Student: The target is immunity protein 51 of a polymorphic toxin system from Acidipropionibacterium: MTEPITVIDFDGGSSVNFDAGTHPADTAVRAAGHEPNGYFWEGLVQYAFPGAEALEMDSEADMFSATGDRAVLEKLAPWLDALLADPDRVSALISQADSDGVEFDD

The starting nanobody is: QGQLVESGGGLVQPGGSLRLSCADAGSGFSNSVMAWYRQAPGKERELVARINSLGNADYADFVKGRFTISRDNAKSTLYLQMNSLKPEDTAMYYCARIVVKRRRREIYWGQGTRVTVSA

With each chain numbered sequentially, where do they meet?

Tutor: Mainly along two stretches of target helix and loop. One includes Gln46, Tyr47, Pro50 and Glu53; the other, rich in acidic residues, runs from Gln96 to Asp105. All structures, and every verdict on whether binding rises, falls or holds, are computed rather than measured.

Student: Taking the starting nanobody as the baseline, what about valine in place of its Ile107, a CDR3 residue that grazes target Glu53?

Tutor: That is predicted to be tolerated, with no real difference, so the baseline stays. Valine makes no lasting contact, but there was probably little to lose.

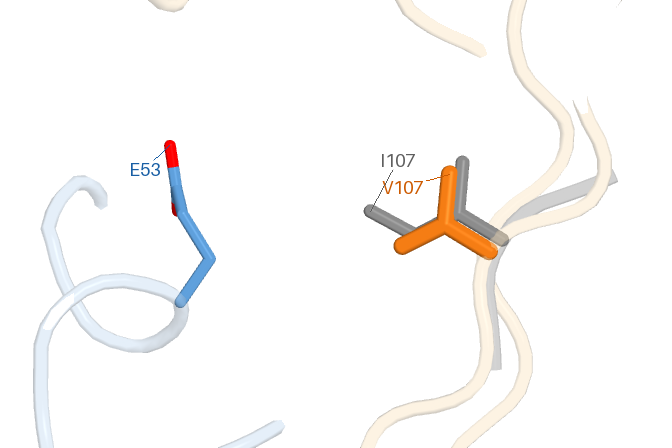
Valine in place of Ile107 near target Glu53, with the old side chain gray, the new one orange and target residues blue. Throughout, dashed lines are the polar contacts of just the one model drawn; the description keeps to bonds found in a majority of the models.

Student: Histidine in place of Val33 in CDR1, with arginine in place of Lys101 in CDR3? The valine rests against target Tyr47 and Asp100; the lysine forms a salt bridge with target Glu103.

Tutor: The pair is predicted to be damaging and is dropped. This candidate cannot be placed reliably on the target, so contacts offer no explanation.

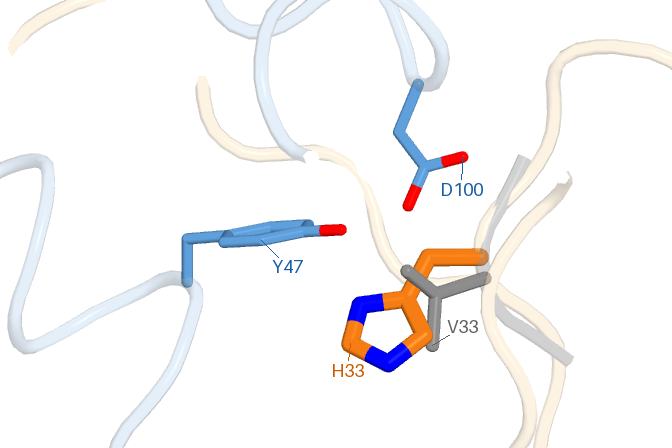
Histidine in place of Val33, with target Tyr47 and Asp100.

Student: In CDR2, Ser53 hydrogen-bonds to target Ser99 and Asp100. What about asparagine in its place?

Tutor: It is predicted to be damaging, so serine stays. The bound arrangement is uncertain, though a longer side chain may fit this polar spot poorly.

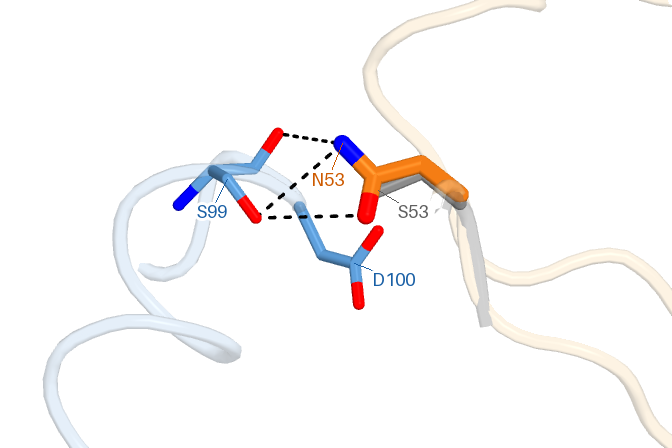
Asparagine in place of Ser53, with target Ser99 and Asp100.

Student: Valine in place of Leu54 in CDR2, plus tryptophan in place of Arg103 in CDR3? The leucine touches target Gln96; the arginine meets target Tyr39 and Gln46 and forms salt bridges with Glu42 and Asp105.

Tutor: Together they are predicted to be damaging, and neither is kept. No dependable structure emerges. Losing a positive charge beside acidic residues could matter, but the changes cannot be separated.

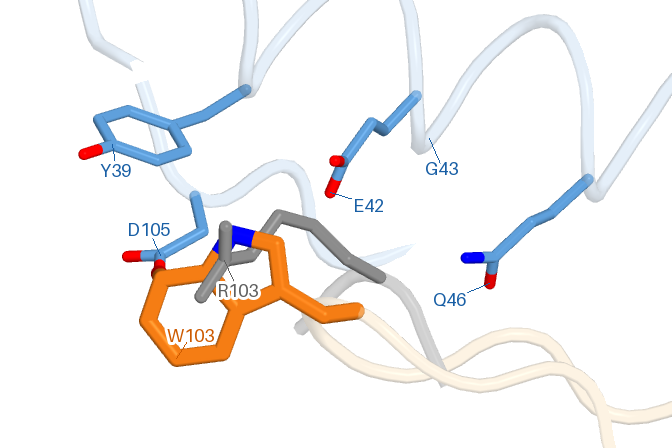
Tryptophan in place of Arg103, with target Tyr39, Glu42, Gln46 and Asp105.

Student: Methionine in place of Arg105? This CDR3 arginine lies against target Gln46 and Glu53, hydrogen-bonding to the former's backbone and pairing with the latter's charge.

Tutor: That is predicted to be strongly advantageous and becomes the baseline. Met105 nestles against target Gln46, Ala52 and Glu53, while binder Arg102 gains a salt bridge to target Glu103. A flexible nonpolar chain probably suits this spot because burying a charge sheds water, at a cost a salt bridge may not repay.

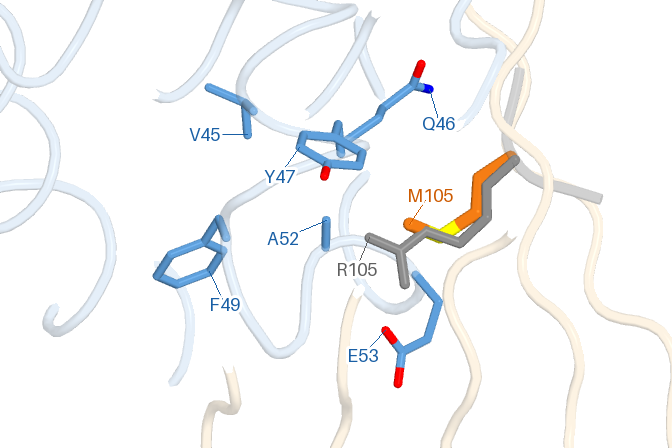
Methionine in place of Arg105, with target Gln46, Ala52, Glu53 and their neighbors.

Student: Aspartate in place of Asn56 in CDR2, and proline in place of Arg104 in CDR3? They only brush target Gln96 and Gln46, respectively.

Tutor: This candidate is predicted to be severely damaging and is set aside. Those light contacts persist, and binder Arg50 gains a hydrogen bond to the target's Phe49 backbone. However, binder Asn52 loses its bond to target Gln96, and binder Lys101 and Arg102 lose their salt bridges to target Glu103. Proline may constrain the loop, or the more negative charge may suit this acidic surface poorly.

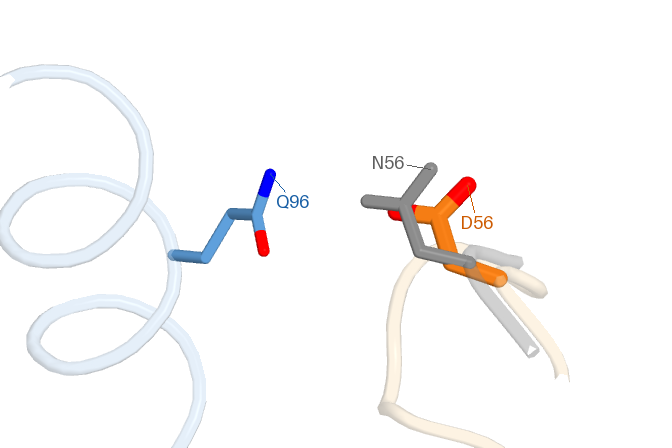
Aspartate in place of Asn56, with target Gln96.

Student: Isoleucine in place of Val33, with glycine in place of Ser53? The valine touches target Tyr47 and Asp100, and the serine bonds to that aspartate through side chain and backbone.

Tutor: They are predicted to be damaging, so the baseline holds. Ile33 touches only Tyr47, Gly53 keeps only the backbone bond, and binder Val100 loses contact with target Tyr47. A looser fit there is plausible, from either change.

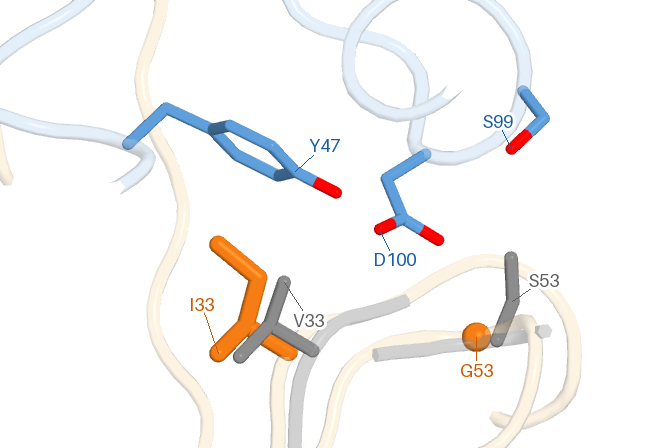
Isoleucine in place of Val33 and glycine in place of Ser53, with target Tyr47, Ser99 and Asp100.

Student: What about leucine in place of Lys101, which leans on target Glu103 and pairs with its charge?

Tutor: Leucine is predicted to be tolerated, without a gain, and is not adopted. It still touches Glu103, suggesting that the salt bridge is dispensable.

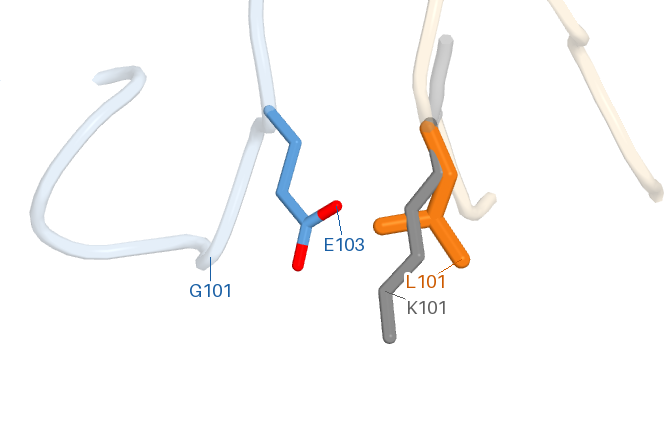
Leucine in place of Lys101, with target Gly101 and Glu103.

Student: Phenylalanine in place of Asn52 in CDR2, and lysine in place of Arg102 in CDR3? The asparagine hydrogen-bonds to target Tyr47 and Gln96; the arginine holds target Glu103 by a backbone hydrogen bond and a salt bridge.

Tutor: The combination is predicted to be advantageous, and both enter the baseline. Phe52 lies against Tyr47 and Gln96, while Lys102 keeps only the backbone bond. Binder Arg50 and Ser53 gain hydrogen bonds to the target backbone at Ala48 and Ser99, respectively. Aromatic packing is a plausible reason, though neither change is tested alone.

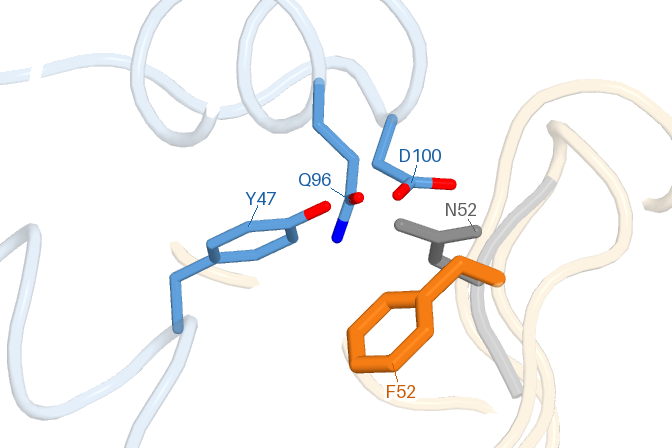
Phenylalanine in place of Asn52, with target Tyr47, Gln96 and Asp100.

Student: Leucine in place of Arg50? This CDR2 arginine hydrogen-bonds to the target backbone at Tyr47 and Ala48 and touches target Pro50.

Tutor: That is predicted to be damaging, so arginine remains. Leucine still meets Pro50, now joined by binder Asp58, but its side chain cannot donate hydrogen bonds, which probably explains the loss.

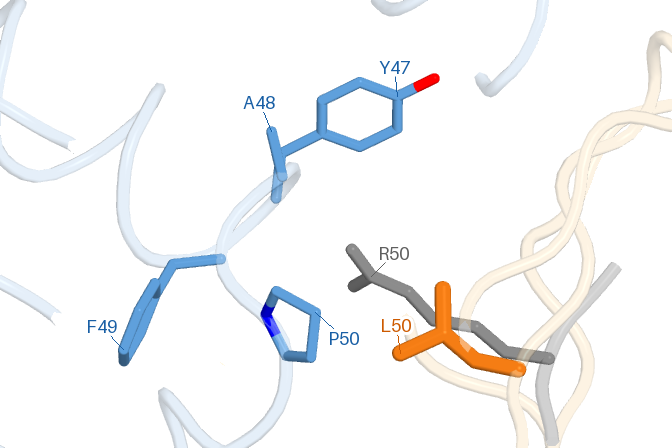
Leucine in place of Arg50, with target Tyr47, Ala48, Phe49 and Pro50.

Student: And glycine in place of Arg104, which just skims target Gln46?

Tutor: Glycine is predicted to be advantageous and joins the baseline. It too only skims Gln46. Binder Lys102 trades its backbone bond with target Glu103 for packing, while binder Leu47 and Arg103 lose touch with target Pro50 and Tyr39, respectively. These contacts do not explain the gain; perhaps glycine lets the loop turn with less strain.

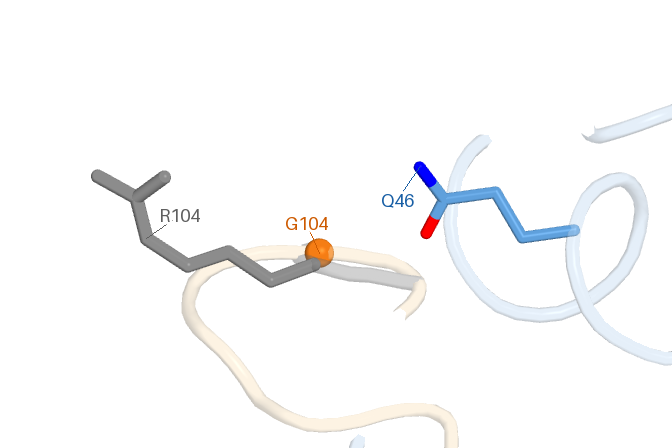
Glycine in place of Arg104, with target Gln46.

Student: What about serine in place of Arg50, which still bonds to the target backbone and touches target Pro50?

Tutor: Serine is predicted to be damaging and is dropped. It has no stable partner, and binder Ser53 loses its bond to target Ser99. Binder Leu47 and Asp58 now meet Pro50, but apparently cannot replace arginine's long reach to the backbone.

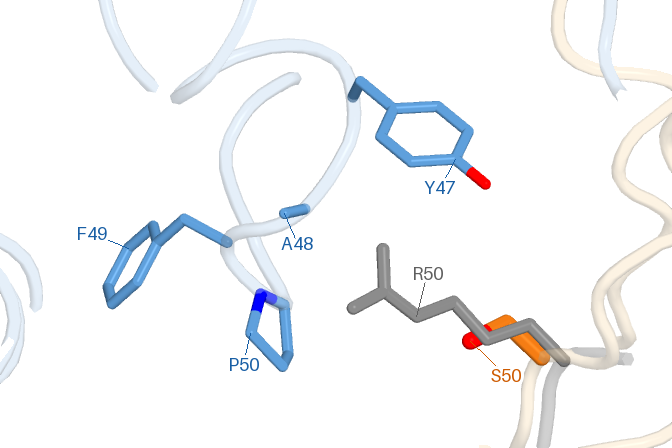
Serine in place of Arg50, with target Tyr47 through Pro50.

Student: Methionine in place of Ile107, which now rests against target Glu53?

Tutor: It is predicted to be tolerated, about level with the baseline, which stands. Methionine keeps that contact, and binder Leu47 meets target Pro50. As with valine, the exact nonpolar shape seems unimportant.

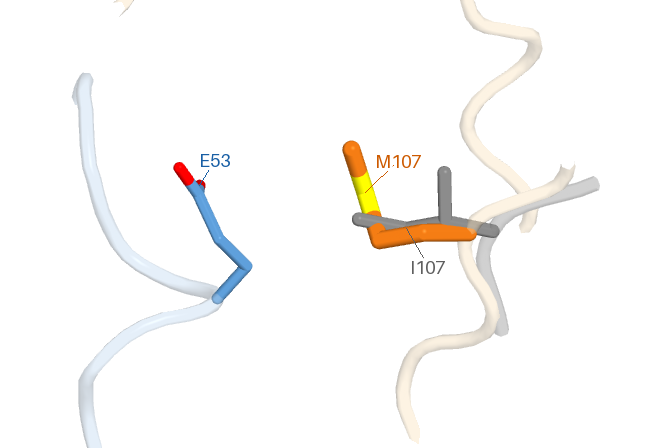
Methionine in place of Ile107, with target Glu53.

Student: With Gly104 in the binder, how does leucine fare in place of Arg50, the partner of target Tyr47, Ala48 and Pro50?

Tutor: Again it is predicted to be damaging and is not kept. Leucine retains only the Pro50 contact, and binder Ser53 loses its bond to target Ser99. Binder Asn31, Asp58 and Asp61 gain contacts with target Ser99, Pro50 and Lys75, respectively, seemingly too little to offset arginine's hydrogen bonds.

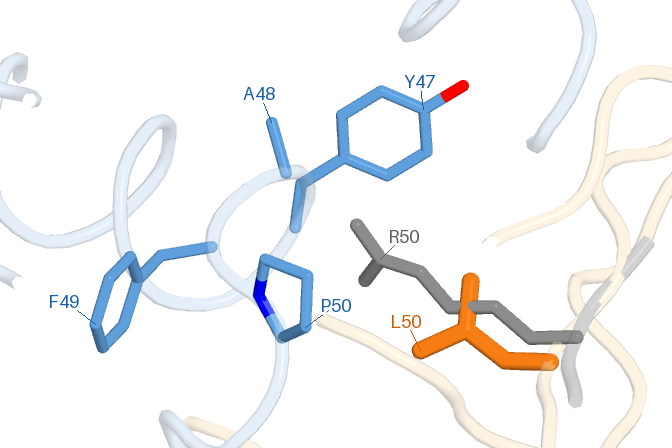
Leucine in place of Arg50, beside target Tyr47 through Pro50.

Student: Tyrosine in place of Val33, with arginine in place of Phe52? Both touch target Tyr47; the valine also meets target Asp100, and the phenylalanine target Gln96.

Tutor: This candidate is predicted to be severely damaging, leaving the baseline unchanged. Both newcomers touch Tyr47 and Asp100 and bond to the Tyr47 backbone, but binder Leu54 and Asn56 lose their hold on Gln96. Either change may push CDR2 out of position despite the new bonds.

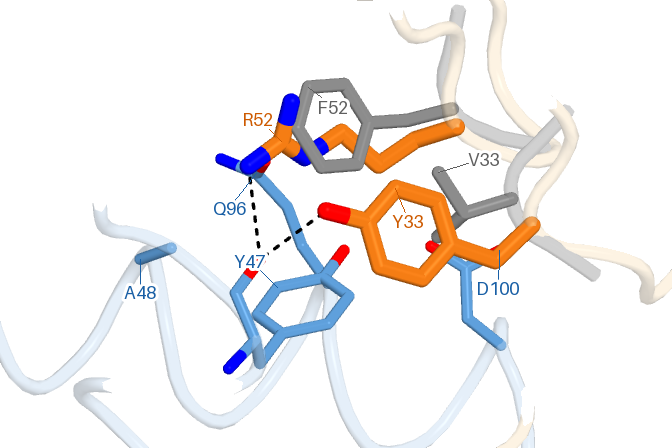
Arginine in place of Phe52 and tyrosine in place of Val33, with target Tyr47, Ala48, Gln96 and Asp100.

Student: Arginine in place of Asn31, a CDR1 residue in glancing contact with target Ser99, Asp100 and Gly101?

Tutor: That is predicted to be tolerated, with no advantage, so asparagine stays. Arginine brushes the same residues plus target Asp98, probably too loosely for its charge to help.

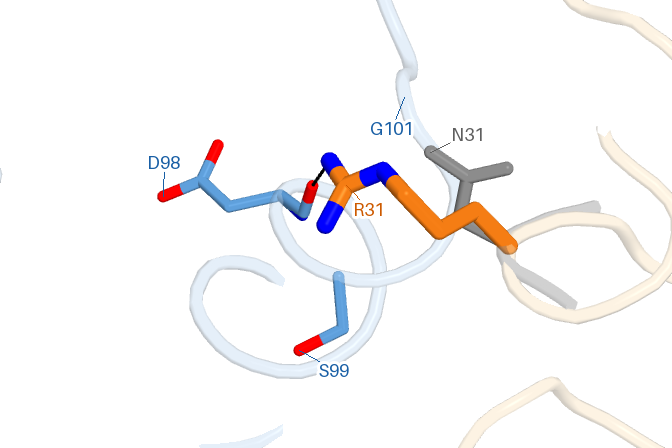
Arginine in place of Asn31, with target Asp98, Ser99 and Gly101.

Student: Which candidate is best overall?

Tutor: The nanobody carrying Phe52, Lys102, Gly104 and Met105, predicted to bind far better than the start, with a confidently modelled interface: QGQLVESGGGLVQPGGSLRLSCADAGSGFSNSVMAWYRQAPGKERELVARIFSLGNADYADFVKGRFTISRDNAKSTLYLQMNSLKPEDTAMYYCARIVVKKRGMEIYWGQGTRVTVSA

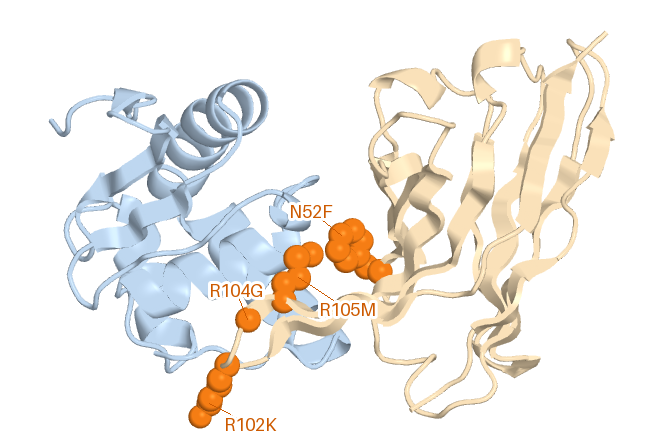
The whole final complex, with the target pale blue, the binder pale orange and side chains that differ from the start as orange spheres.

Student: What does this target want from a binder?

Tutor: The predictions favor nonpolar packing alongside well-placed hydrogen bonds. The packing comes from binder Met105 against target Gln46, Ala52 and Glu53, and from binder Val33, Phe52 and Val100 around target Tyr47, though Phe52 is supported only together with Lys102. For hydrogen bonds, they favor the binder's long Arg50 reaching the target backbone and its small Ser53 beside target Ser99 and Asp100. Glycine suits binder position 104, while positions 31, 101 and 107 allow some variety.

They argue against leucine or serine at binder position 50 and asparagine at 53. Larger residues at 33, tryptophan at 103 and proline at 104 are suspect, though seen only in paired changes. Acidic as this site is, a salt bridge alone is no reason to keep a residue.